# Tuning a minibinder against an Acidaminococcus DUF559 protein

The binder in this run covered a patch of helices and loops on a DUF559 domain-containing protein from Acidaminococcus. That surface is rich in lysine and arginine, with a few aromatic side chains among them.

Target sequence: MMNESNPYVKHQKLQQKAKELRKNMSRAEKRLWFAFLRHHSVKWRRFKVFDDYIVTFYCVKAQLVINVIDGQEADEETLAYIQARTEFLKQWGLEEVRFSEKDVLQYFDTICYEIDNKVQSRIQENPARRSQYHADYCIYSTIPWP

Starting binder, 75 residues: MTYEELKEDVKAFNNENFEIDLGIIEEPDDDKPLYEVAVFHLEGGRRDFIEGAPKDTLEELIEQVEKFKEKIRKA

The binder met the target with three strands and nearby loops. Every structure and every effect on binding described here came from computation rather than experiment. Each round applied one or more swaps to the running best and was judged against it.

## Round 1: G23R and P28M

The predicted interaction between the target and the G23R/P28M variant suffered badly. In the binder's first strand, G23 had only grazed the target's R38, while loop residue P28 had rested on the target's R45. The variant had no reliable pose. An arginine beside R38 may have been repelled, but losing the rigid proline could also have mattered. Both swaps were dropped.

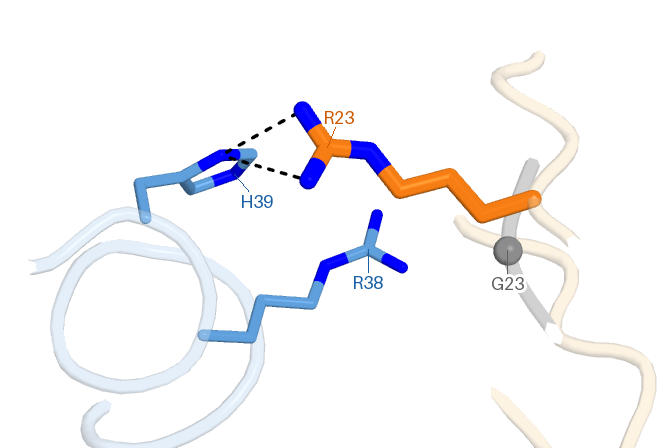
G23R near the target's R38 and H39, with the old side chain in gray, the new one in orange and target residues in blue. Here and below, any dashes link polar atoms that lie close in one sampled model; a bond that most other predictions lack is treated as absent in the text.

## Round 2: R46E

Carrying R46E, the binder was predicted to bind worse than the running best. Its R46, in the third strand, had formed a salt bridge with the target's D109. Glutamate found no steady partner, as might be expected of an acid facing another acid, so arginine stayed.

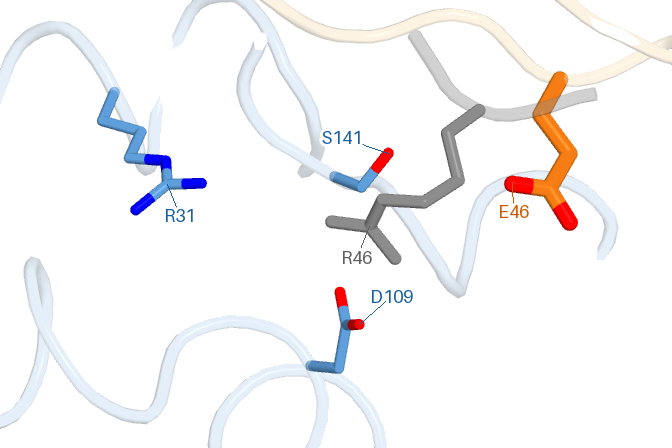
R46E with the target's R31, D109 and S141.

## Round 3: F40Y

The computed call for F40Y was that binding stayed about flat. This second-strand phenylalanine had leaned on the target's A35. Tyrosine instead packed against the target's F34 and hydrogen-bonded to that residue's backbone, R38 and H39. Meanwhile, binder I25 lost its packing on the target's W33 and R38, perhaps cancelling the gains. Phenylalanine remained.

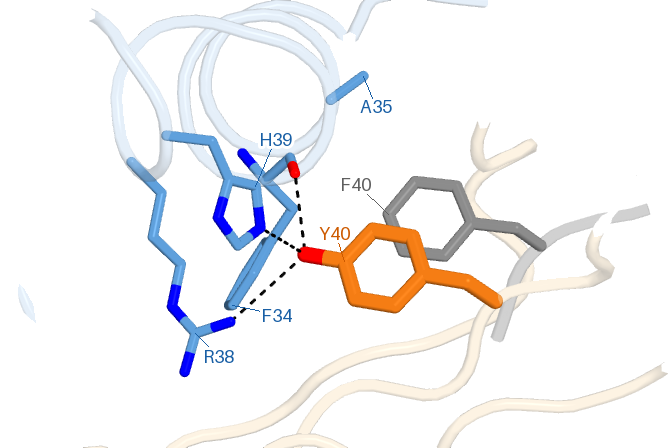
F40Y among the target's F34, A35, R38 and H39.

## Round 4: A38I

The modelled interaction suffered heavily with A38I. The binder's A38, in the second strand, had sat against the target's F34, and with isoleucine there, no dependable pose emerged. The branched side chain probably needed more room than the ring allowed. Alanine was kept.

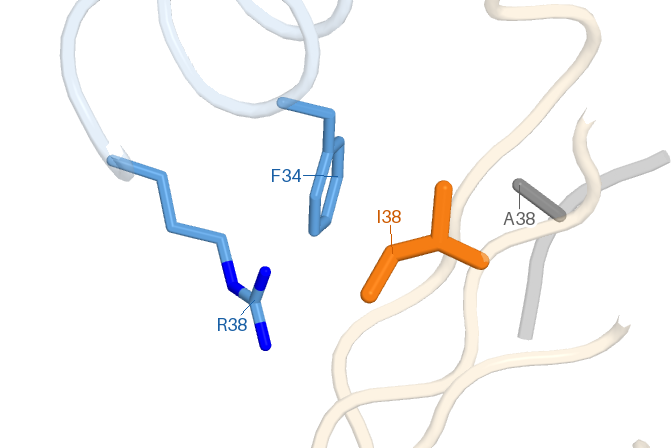
A38I beside the target's F34 and R38.

## Round 5: D21E, E27D and I50Q

With D21E, E27D and I50Q, the binder was predicted to bind better than the running best. The acids changed length but kept their target partners: position 21, in the first strand, still engaged R38 and H39, and loop position 27 still packed on R22 and paired with R45.

In the third strand, I50 had made no steady contact, whereas Q50 gained a backbone hydrogen bond with the target's R27. That bond or better-fitting acids may have helped, but no swap was tested alone. All three went forward.

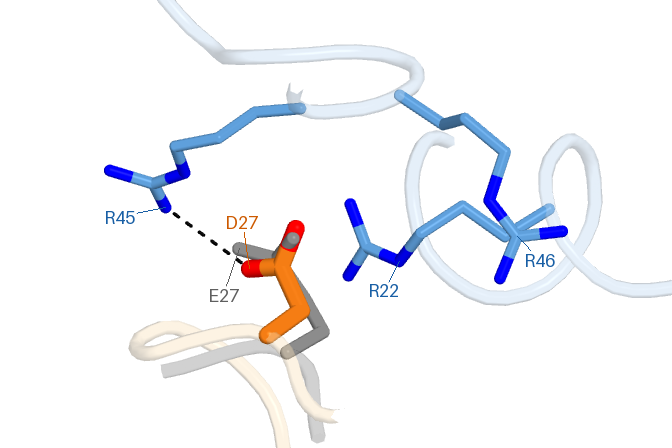
E27D with the target's R22, R45 and R46.

## Round 6: D30H

For D30H, predicted binding was essentially level. The binder's loop aspartate had formed a salt bridge with the target's R22, and histidine replaced it with a hydrogen bond and packing on the same arginine. The charge seemed dispensable, though the swap was not adopted.

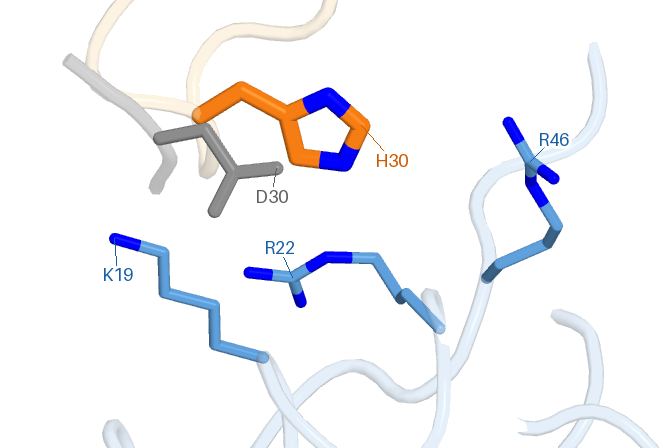
D30H near the target's K19, R22 and R46.

## Round 7: L34D and P54K

The predicted interaction suffered in the L34D/P54K variant. Binder residues L34 and P54, in the second and third strands, had both packed against the target's K23. Aspartate made no steady contact, and lysine merely brushed the target's R22 and R46. Lost packing or a positive charge near arginines could each explain the decline. Neither swap was kept.

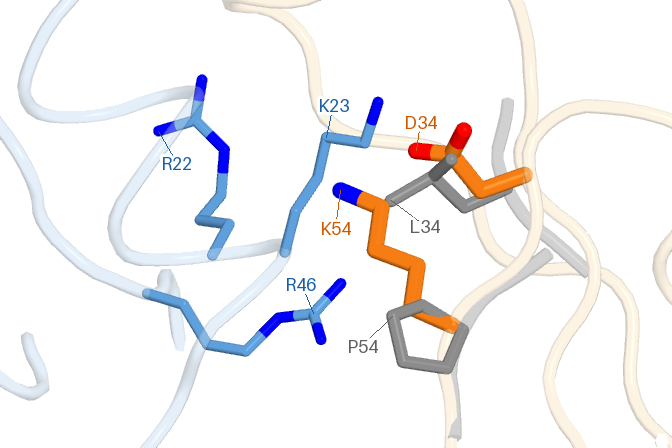
P54K and L34D around the target's R22, K23 and R46.

## Round 8: E19R and A38G

Carrying E19R and A38G, the binder was expected to bind far worse than the running best. First-strand E19 had touched the target's W145, a contact arginine did not hold. Glycine at binder position 38 hardly reached the target's F34. Together with round 4, this suggested that alanine was a close fit, although E19R may have contributed. Both were discarded.

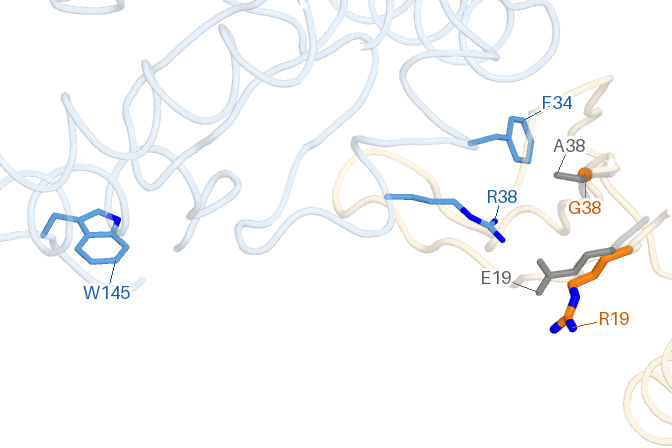
A38G and E19R with the target's F34, R38 and W145.

## Round 9: R46L

The call for R46L was a steep drop in predicted binding. Leucine could not replace the salt bridge to the target's D109, and the pose shifted. Despite some new contacts, binder E36 lost its bonds to the target's W33 and R38. Both replacements of the binder's R46 suggested that its bridge mattered, though the contacts did not settle why leucine disturbed the pose more than glutamate. Arginine stayed.

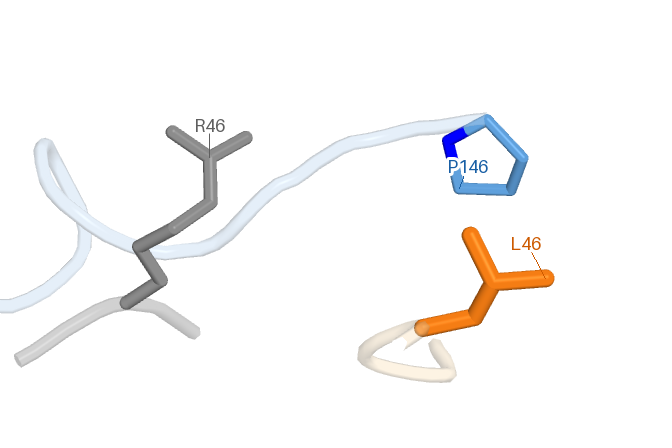
R46L near the target's P146, with the old binder laid onto the new pose.

## Round 10: D27K and D56N

The computed interaction suffered severely with D27K and D56N. These binder loop aspartates had formed salt bridges with the target's R45 and K23, respectively. One charge was reversed and the other neutralized, and no convincing pose remained. Weaker attraction to the basic surface was a likely cause, though the swaps' shares could not be separated. Both were rejected.

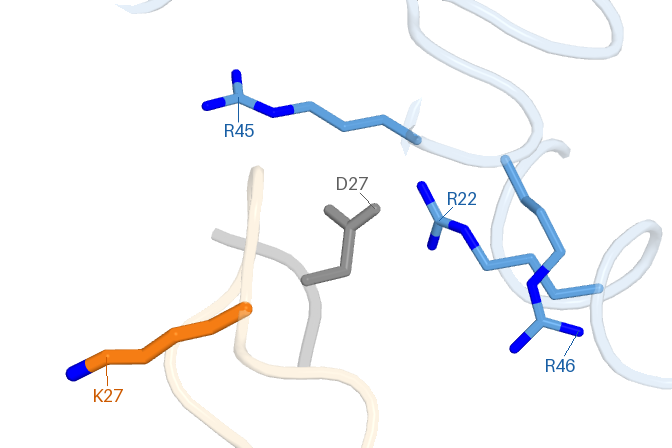
D27K with the target's R22, R45 and R46.

## Round 11: E21D, L34R and R47H

With E21D, L34R and R47H, the binder was predicted to bind much worse than the running best. Its E21 had engaged the target's R38 and H39, L34 had rested on the target's K23, and third-strand R47 had only skimmed the surface. The variant could not be placed reliably. Since the starting binder had tolerated D21, an arginine facing K23 was a more natural suspect, but an unproven one. None was kept.

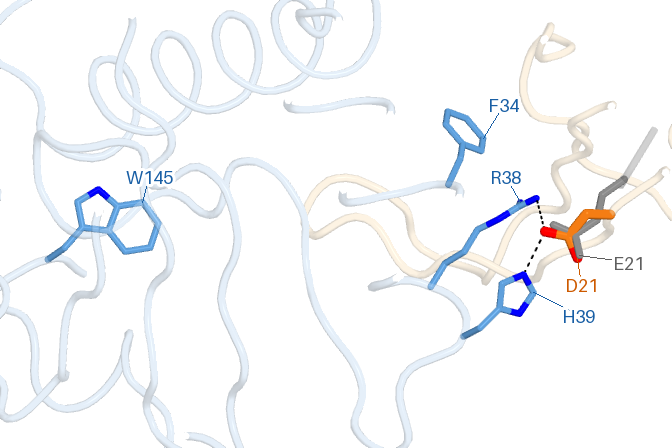
E21D with the target's F34, R38, H39 and W145.

## Round 12: E19Q, R47Q and G52L

For E19Q, R47Q and G52L, modelled binding was sharply down. None of the new residues held a steady contact. The binder lost E19's packing on the target's W145 and third-strand G52's backbone hydrogen bond to the target's K30, and the shifted pose broke salt bridges to the target's R38 and D109. Leucine may have crowded a spot suited to glycine, but it was not tested alone. The running best stood.

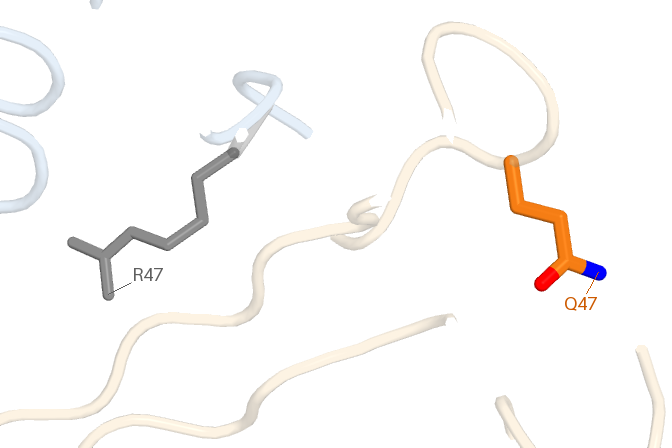
R47Q, with the old binder laid onto the new pose and no target residue close enough to draw.

## Round 13: E21Q, L22R and F49R

The predicted interaction suffered greatly in the E21Q/L22R/F49R variant, which had no trustworthy pose. The binder's E21 had paired with the target's R38, L22 had grazed that arginine, and third-strand F49 had nestled against the target's K30, R31 and F34. Removing an acid and a well-packed ring while adding two positive charges offered several plausible causes. All three were dropped.

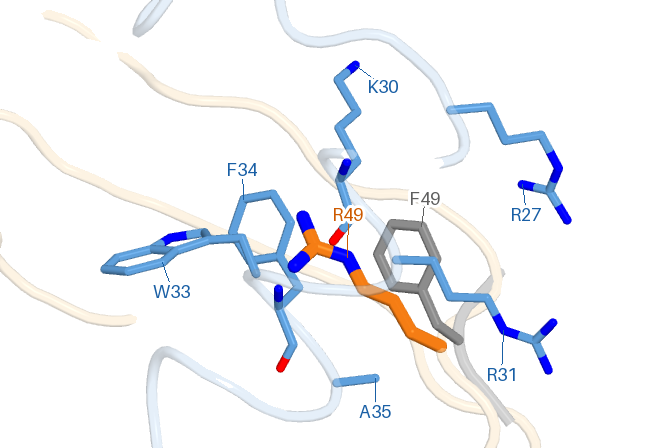
F49R near the target's K30, R31 and F34, with the variant laid onto the earlier design's pose.

## Round 14: I25R and G52N

Carrying I25R and G52N, the binder was expected to bind far worse than the running best. First-strand I25 had packed on the target's W33 and R38, and G52 had bonded through its backbone to the target's K30. No clear pose was found. Repulsion from nearby target arginines or the loss of glycine could have been responsible, and neither swap survived.

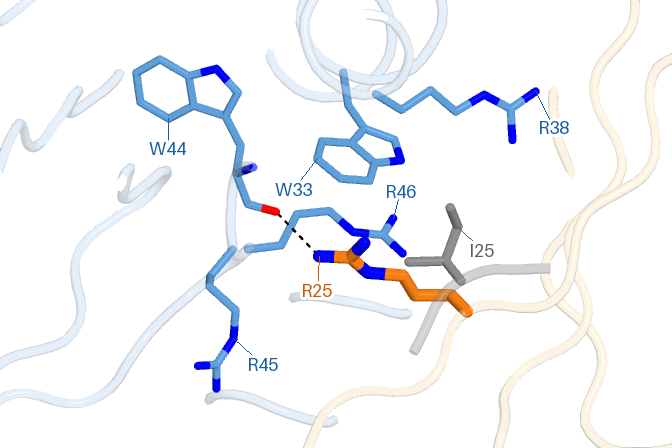
I25R among the target's W33, R38, R45 and R46.

## Round 15: E36R

The call for E36R was a large fall in predicted binding. From the second strand, the binder's E36 had hydrogen-bonded to the target's W33, packed on F34 and bridged both R38 and R46. This swap alone left no credible pose, most likely because it put a positive charge between two target arginines. Glutamate stayed.

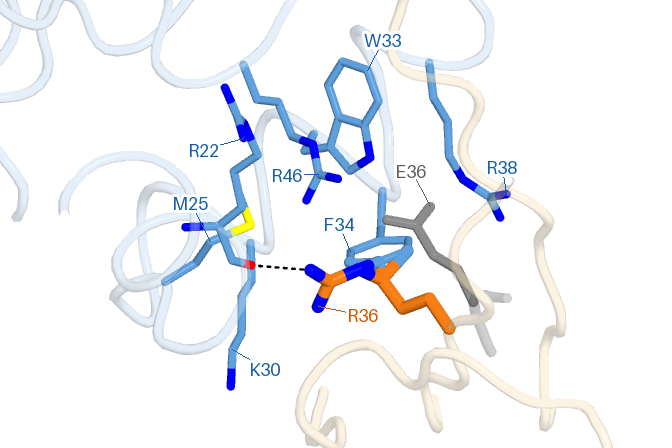
E36R with the target's W33, F34, R38 and R46.

## Round 16: I25D and E36D

The predicted interaction benefited from I25D and E36D. At binder position 25, aspartate kept the packing on the target's W33, gave up R38 and added salt bridges to the target's K43 and R46. The shorter acid at binder position 36 retained all of glutamate's partners. Elsewhere, binder D29 gained a bridge to the target's K48, while D31 lost one to the target's K19.

The added charge at position 25 was an appealing explanation, but neither swap was isolated. Both entered the running best.

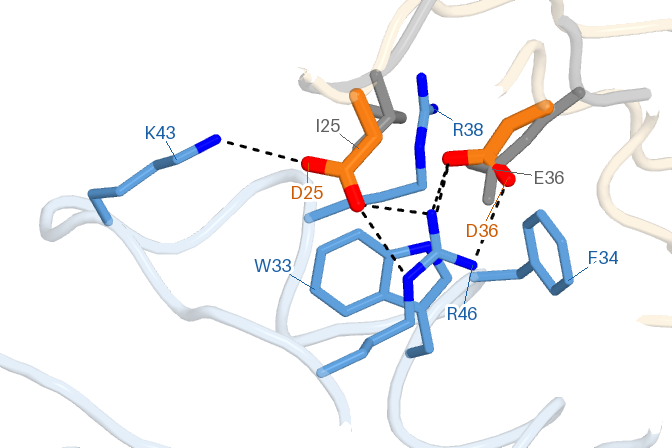
E36D and I25D with the target's W33, F34, R38, K43 and R46.

## Round 17: D30L

With D30L, the binder was predicted to bind much like the running best. Leucine traded the salt bridge to the target's R22 for packing against it. As with histidine, this loop position appeared able to meet the arginine without a charge. Aspartate was retained.

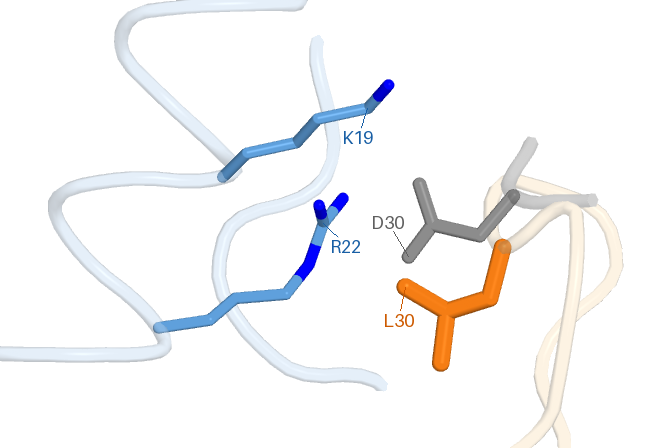
D30L beside the target's K19 and R22.

## Round 18: P54S

For P54S, computed binding was up. Proline had packed on the target's K23, whereas serine hydrogen-bonded to the target's R46, and binder L34 regained a contact with K23 that had lapsed in round 16. A small, neutral hydroxyl probably suited this basic spot better than the lysine tried earlier. The swap was kept.

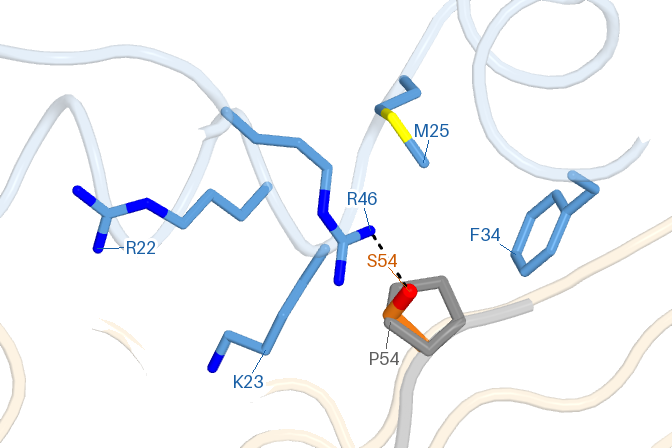
P54S with the target's R22, K23 and R46.

## The resulting design

The overall best carried D21E, I25D, E27D, E36D, I50Q and P54S. It was predicted to bind far better than the starting design, with a confidently modelled interface.

Final binder: MTYEELKEDVKAFNNENFEIELGIDEDPDDDKPLYDVAVFHLEGGRRDFQEGASKDTLEELIEQVEKFKEKIRKA

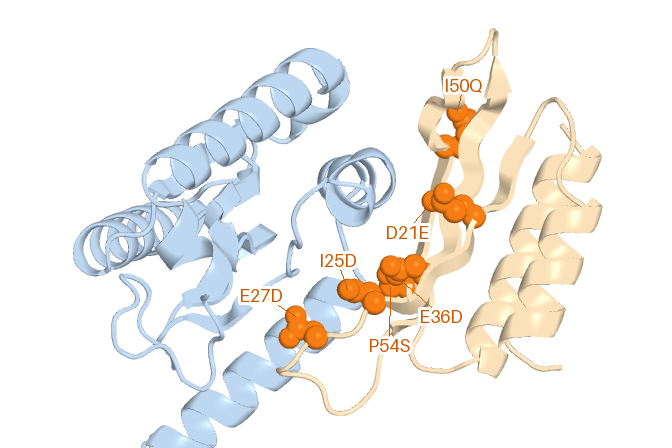
The whole final complex, with the target in pale blue, the binder in pale orange and side chains that differ from the start as orange spheres.

## What this target wants

The predictions favored acids placed against the target's basic residues. The clearest case was binder position 36, where glutamate or aspartate reached the target's W33, R38 and R46. Binder D25 paired with the target's K43 and R46, D27 and D29 with its R45, and D56 with its K23. Binder S54 added a neutral hydrogen bond to the target's R46, and E21 one to its H39.

The favored designs also kept close nonpolar packing: the binder's small A38 and aromatic F49 against the target's F34, F40 against its A35, and L34 against its R22 and K23. Glycine at binder position 52 held a backbone bond to the target's K30, while position 30 tolerated varied side chains.

The predictions argued against extra bulk at binder position 38 and against new positive charges. Every variant that introduced arginine or lysine was predicted to bind worse, although most carried other swaps too. The binder's existing R46 was the positive charge to preserve: both replacements lowered predicted binding, even though its bridge to the target's D109 was not among the final model's steady contacts.